# Mutating a minibinder against a fungal cupin domain

The starting design is a 66-residue minibinder that lays its fourth strand alongside a strand of its target, a cupin type-2 domain-containing protein from Pezizomycotina. All structures and binding changes here come from computation, with nothing measured in the lab.

Target: MTRSITTHDANGTAGSVCRIVDIGPDVTSAMHRTFSIDYGVVLEGEVELILDSEETRRLKRGDMAIQRGTNHAWRNVTRTVDENGQRAGWARMLYVLLPILPLQLEGGERLTESVDGMGVARST

Starting design: DRREEMVEESYTERSFREGGRTIRVRERRFRLGDFLIRIVEERTVWEENGRPGIIRELELSVERLN

Predicted structure:
Amino acid sequence: MTRSITTHDANGTAGSVCRIVDIGPDVTSAMHRTFSIDYGVVLEGEVELILDSEETRRLKRGDMAIQRGTNHAWRNVTRTVDENGQRAGWARMLYVLLPILPLQLEGGERLTESVDGMGVARST
Amino acid sequence: DRREEMVEESYTERSFREGGRTIRVRERRFRLGDFLIRIVEERTVWEENGRPGIIRELELSVERLN
């Protein structure tokens, strides 16, 4: 079962996706790419967004990342520990994925693997 | 006056193993007027280096029919 979602149906009609993801203690999700504009908000815990370029961004509760077709992974970096000192905190993310159209680069190359950059919005 | 009620059209559940991971997927599909609504719950559990890994996802997608 895949962790990436296409926001278009088989007939090209655009749809949207709302997703809640719980990431277990000290877990990093698999790298994946979506063909969407992704709004990701930290609901609980603390995460690190990891891009293909190895750039990382730390986000805490209320922070938002906006991604456009990136190849990325999420790491749960929540610092809560149990009685044995082991990481025990969960992270929870809310994602909203909206459709985008393929971009066309100068020279006719399609933008299928490029990264449009990552935005971080703080709720403070 | 039109009243649209959400009507459950299907429910599926499957569990399987893949690459040392145990994956459970529950999918419910609803129709609301011209919209198809899918709710997918996925739980993935594995063990790596003696430590459990868990990811849970709850996904809602909305698609307009036609």

Binder residues I54, R56, L58 and L60 form backbone hydrogen bonds with target G24, D22, I20 and C18, respectively. Binder W46 and I55 rest against target V27, while binder E42, R51, R56 and E59 form salt bridges with target R3, D26, D22 and R19. Each mutant is made from the best design so far and compared with it.

1. Q: Is the predicted effect of R56→S, L58→E and E63→R on affinity enhancing, neutral or detrimental? A: Detrimental. R56 had paired with target D22 and leaned on target W90, L58 had bonded to target I20 through its backbone, and E63 had no consistent partner. The mutant cannot be placed reliably. Serine gives up the salt bridge and most of the side-chain surface, but any of the three mutations could be responsible.

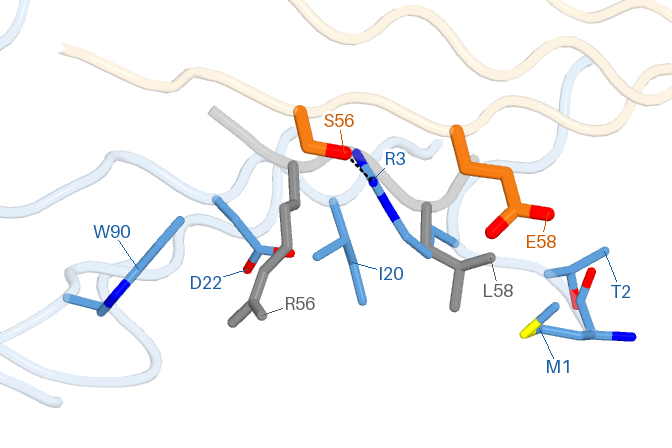
R56→S and L58→E near target I20, D22 and W90, with old side chains in gray, new ones in orange and target residues in blue. Here and below, any dashes link polar atoms that lie close in one sampled model; some don't hold up in repeat predictions, and the text doesn't count them.

2. Q: Is predicted binding better after R14→K, F16→L and R21→Q? A: Not better; about the same. These positions lie on the binder's first two strands and have no lasting contact with the target before or after, which probably explains the tolerance. The starting design stays.

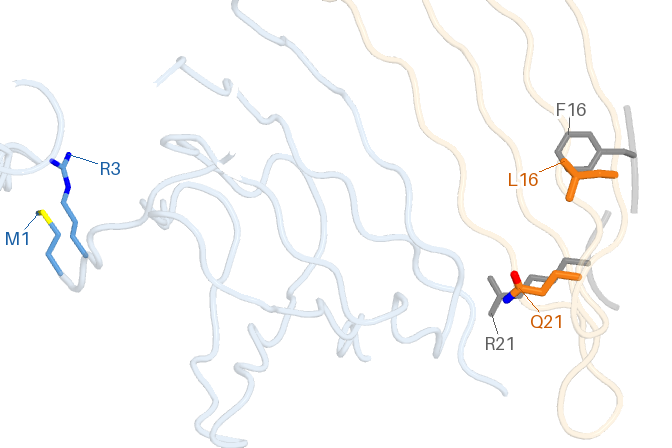
R21→Q and F16→L, with target M1 and R3.

3. Q: Are I54→V and L58→R predicted to gain affinity? A: Yes, it improves, and both carry forward. V54 keeps the bond to target G24 and the contact with target W90, while R58 keeps the bond to target I20. Elsewhere, binder R21, R43 and S61 pick up target M1, R3 and V17, and binder W46 leaves target V27. The mutated residues keep their partners, so the benefit may come from a subtle resettling.

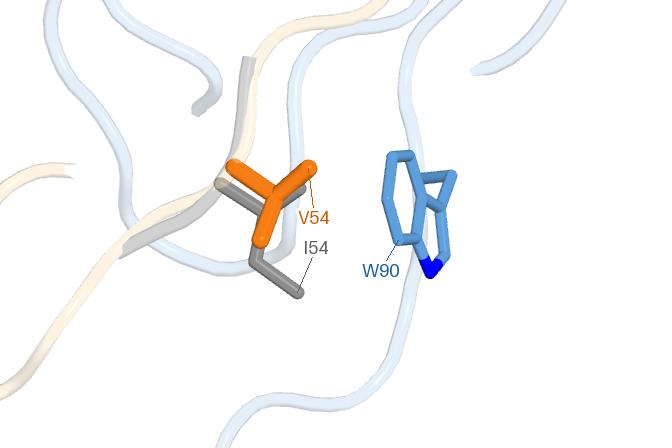
I54→V beside target W90.

4. Q: Would V54→Y, I55→S and E63→R strengthen the modelled grip? A: No, they weaken it greatly, and no convincing arrangement emerges. V54 had lain against target W90, I55 against target V27 and S29, and E63 near the like-charged target D9. Tyrosine may crowd its site, and serine removes a hydrophobic side chain, either of which could outweigh relieving that repulsion.

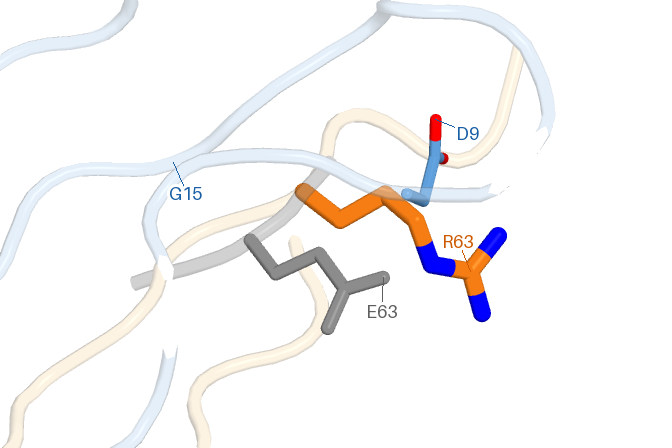
E63→R near target D9 and G15, overlaid on the earlier design's pose.

5. Q: For predicted binding, is E57→D with R58→Y an upgrade or a downgrade? A: A downgrade. E57 had rested on target V21 and R58 had bonded to target I20, but the mutant's position is uncertain. Aspartate is shorter and less suited to strands than glutamate, a plausible cost in the middle of the pairing, though tyrosine may contribute too.

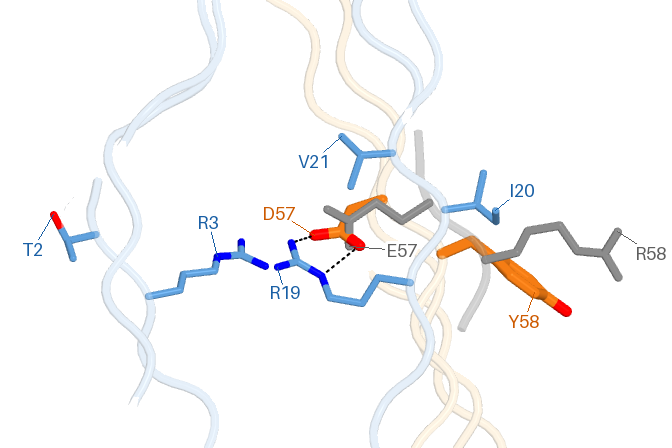
E57→D and R58→Y, with target R19, I20 and V21.

6. Q: How do R21→V, G53→W and V54→D affect computed affinity? A: They are strongly detrimental, leaving no dependable model of the complex. R21 had touched target M1, G53 had grazed target V27, and V54 had met target G24 and W90. A charge replacing valine's hydrophobic surface, right beside a bulky new ring, probably suits this end of the strand poorly.

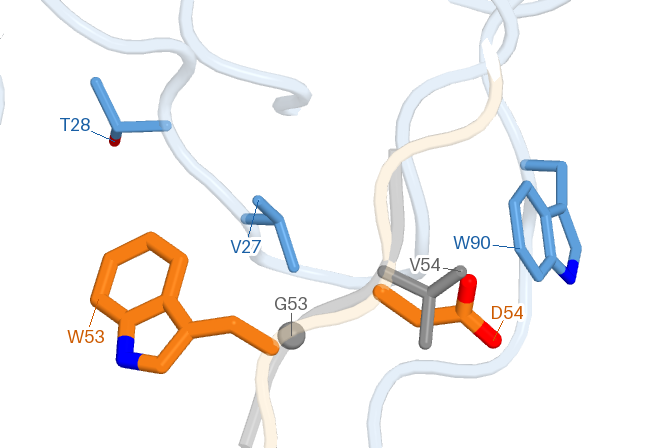
V54→D and G53→W near target V27, T28 and W90.

7. Q: Is binding expected to be better after F16→V, I23→L and L60→D? A: No, it's far worse, and the binder finds no clear placement. F16 had no regular partner and binder I23 only brushed target M1, whereas L60 bonded to target C18. That makes L60→D the natural suspect, since aspartate favors strands much less than leucine, although the other mutations could disturb the binder's fold.

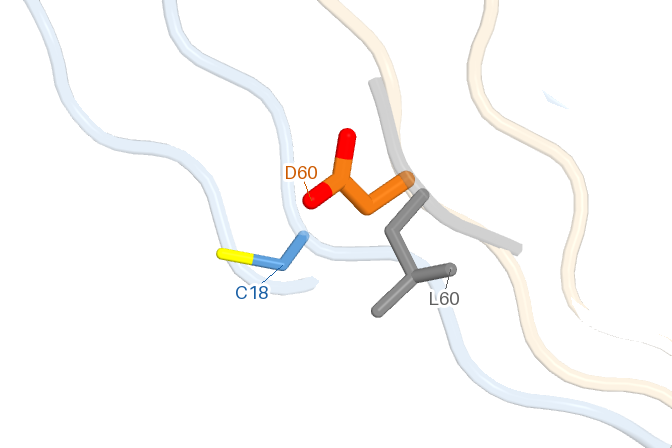
L60→D beside target C18.

8. Q: Do V25→R, E42→Q and E57→I bring a predicted gain in affinity? A: Yes, and all three are kept. Positions 25 and 42 have no stable partner in either design. E57 had touched only target V21, while I57 lies against both V21 and R19. Isoleucine favors strands and offers hydrophobic surface, making it the likeliest contributor. Binder W46 also regains target V27, as binder R21 and R43 release target M1 and R3.

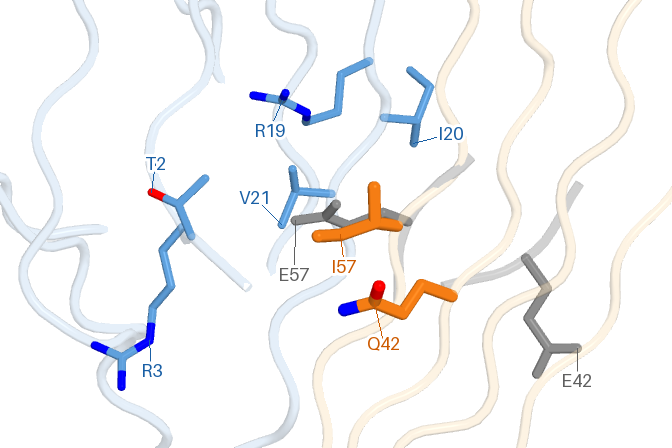
E57→I and E42→Q, with target R3, R19 and V21.

9. Q: Would F16→N, V54→F and L60→D tighten the predicted hold on the target? A: No, they loosen it, and the binder shifts. Position 16 remains out of contact, F54 still meets target G24 and W90, and D60 still bonds to target C18. These contacts don't explain the loss, but they show that aspartate at 60 need not break the backbone pairing.

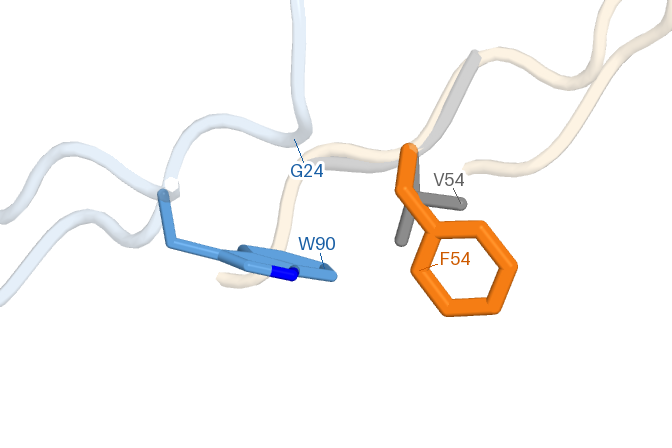
V54→F with target G24 and W90, the old binder overlaid on the new pose.

10. Q: Is the mutant with G53→P, R58→M and S61→R a modelled upgrade or downgrade? A: A downgrade. Position 53 trades a light touch on target V27 for one on target W90, and M58 keeps the bond to target I20. R61 retains target V17 but brings positive charge close to target R19. The binder moves, its W46 losing target V27 and its V54 losing target W90. Repulsion and proline's rigid backbone are both plausible causes.

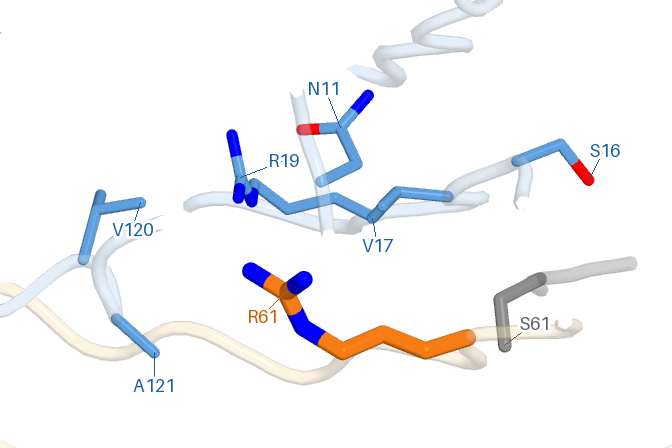
S61→R near target S16, V17 and R19.

11. Q: Are R14→W, E18→Y and E63→W predicted to be enhancing, neutral or detrimental? A: Neutral, so none is kept. Position 14 stays off the interface, and Y18 newly skims target M1. Where E63 touched target T13, W63 spreads across target T6, T7, H8, A14 and G15. Covering more surface does not necessarily improve the prediction.

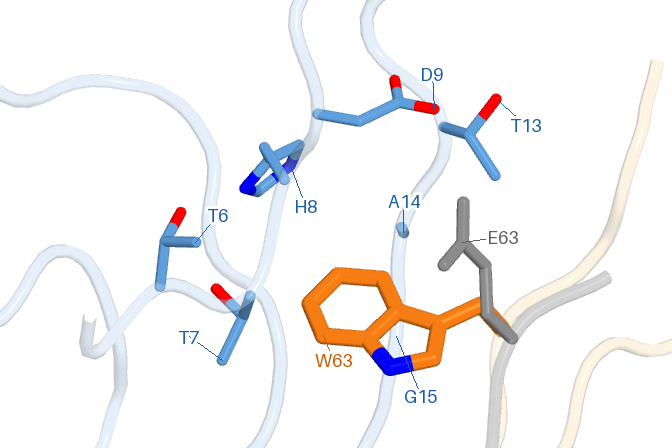
E63→W with target T6, T7, H8, T13, A14 and G15.

12. Q: Is computed binding better after R14→H, R56→L and E63→I? A: No, essentially unchanged. H14 remains out of contact, I63 keeps target T13, and binder S61 slips off target V17. L56 preserves the backbone bond to target D22 and the packing against D22 and W90. It loses both the salt bridge to D22 and the repulsion from target R92, which may roughly cancel.

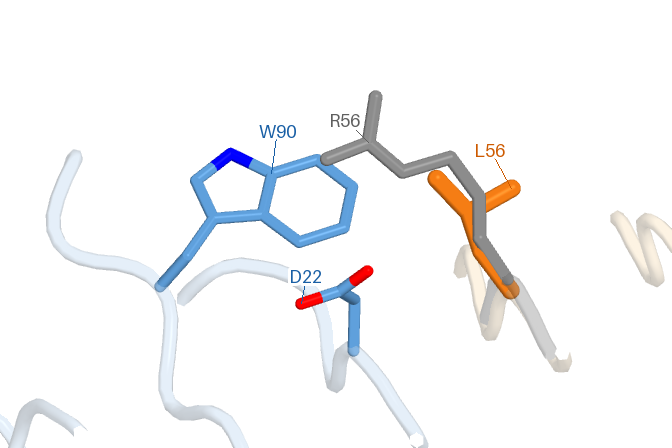
R56→L beside target D22 and W90.

13. Q: Are E9→L, E18→R and E48→Q expected to raise affinity? A: Yes, and this becomes the best design so far. Positions 9 and 18 have no persistent partner before or after. E48 had none either, but Q48 hydrogen-bonds to the backbone of target D26, and binder R51 gains a bond to the backbone of target R87. A neutral amide may approach the acidic D26 more easily, though it is not tested alone.

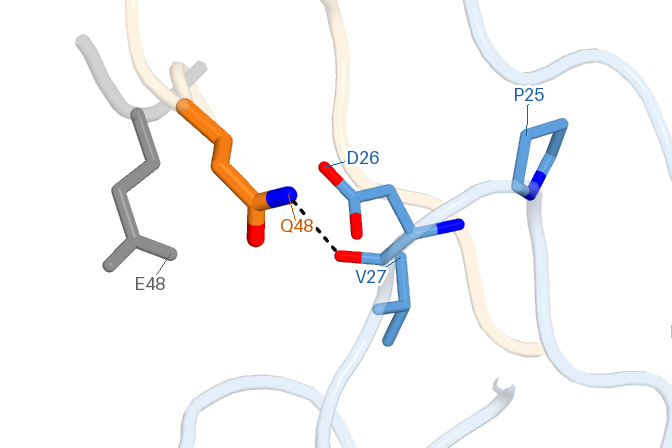
E48→Q with target P25, D26 and V27, the old binder overlaid on the new pose.

14. Q: Would G53→F, I55→A and I57→E strengthen the predicted grip? A: No, they weaken it sharply, with no trustworthy fit remaining. G53 had just reached target V27, I55 had covered target V27 and S29, and I57 had lain against target R19 and V21. Earlier designs tolerated glutamate at 57, so the added ring or the shortened side chain at 55 probably contributes.

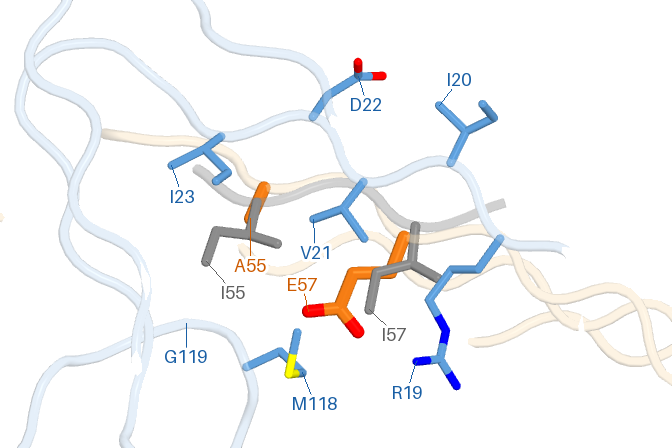
I55→A and I57→E near target R19, V21 and I23, overlaid on the earlier design's pose.

15. Q: For modelled binding, is G53→A with E63→R an upgrade or a downgrade? A: An upgrade, and both are kept. Alanine's methyl group turns a glancing touch on target V27 into proper packing. R63 retains target T13 and removes the like-charge encounter with target D9. Binder Q48 moves its backbone partner from target D26 to T28. E63→R also appears in mutants 1 and 4, suggesting that its companions there caused the losses.

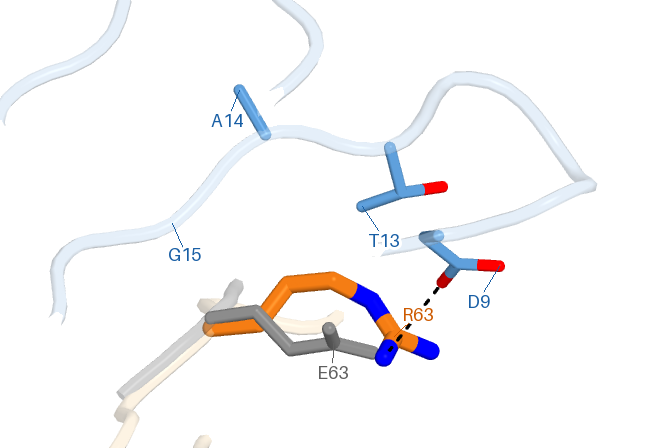
E63→R with target D9, T13, A14 and G15.

16. Q: How should the computed effect of S61→A and R64→P be classified? A: Neutral, and neither is adopted. S61 had rested on target V17, while A61 only grazes S16 and V17. R64 had brushed target A14, and P64 brushes T13 and A14. Proline may be tolerated because it lies beyond the paired stretch.

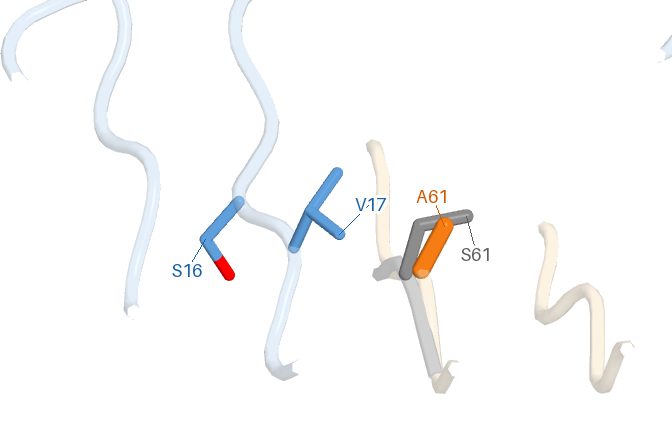
S61→A beside target S16 and V17.

17. Q: Is predicted binding better after F16→Y and R43→E? A: No, it stays about level, and neither is kept. Both positions lack a regular partner before and after. The binder nevertheless shifts, and its R56 loses both the salt bridge to target D22 and its closeness to target R92. As in mutant 12, giving up the two together seems to cost little.

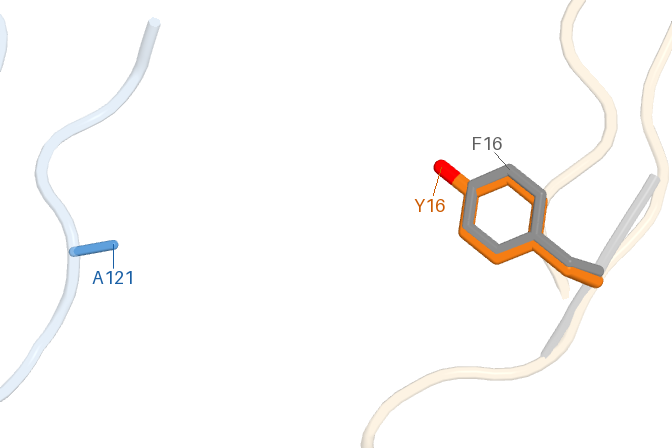
F16→Y with target A121.

The best design overall is mutant 15, which combines the mutations of mutants 3, 8, 13 and 15. Its predicted binding is far better than the starting design's, and its interface is modelled with confidence.

Final design: DRREEMVELSYTERSFRRGGRTIRRRERRFRLGDFLIRIVEQRTVWEQNGRPAVIRIRELSVRRLN

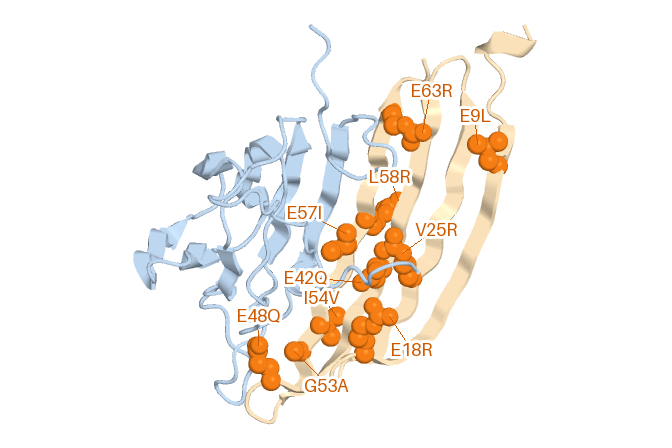
The final complex, with the target in pale blue, the binder in pale orange and side chains that differ from the start as orange spheres.

So what does this target want? The predictions favor an extended strand pairing, with binder V54, R56, R58, L60 and V62 bonding to the backbone of target G24, D22, I20, C18 and S16. Along it, they favor branched hydrophobic side chains: valine at 54 against target W90, isoleucine at 55 against target I23, V27 and S29, and isoleucine at 57 against target R19 and V21. A small alanine at 53 joins binder W46 on target V27.

Polar residues complete the modelled interface. Binder Q48 bonds to the backbone of target T28, R51 pairs with target D26, E59 pairs with target R19, and R63 rests on target T13. Arginine at 58 features in an improved design, while position 56 tolerates arginine or leucine.

The predictions discourage aromatics or proline at 53, aromatics or aspartate at 54, small residues at 55, acidic residues at 57, aspartate at 60 and arginine at 61. Every one of these came with other mutations, so each is a caution drawn from a combination, and its individual cost remains unknown.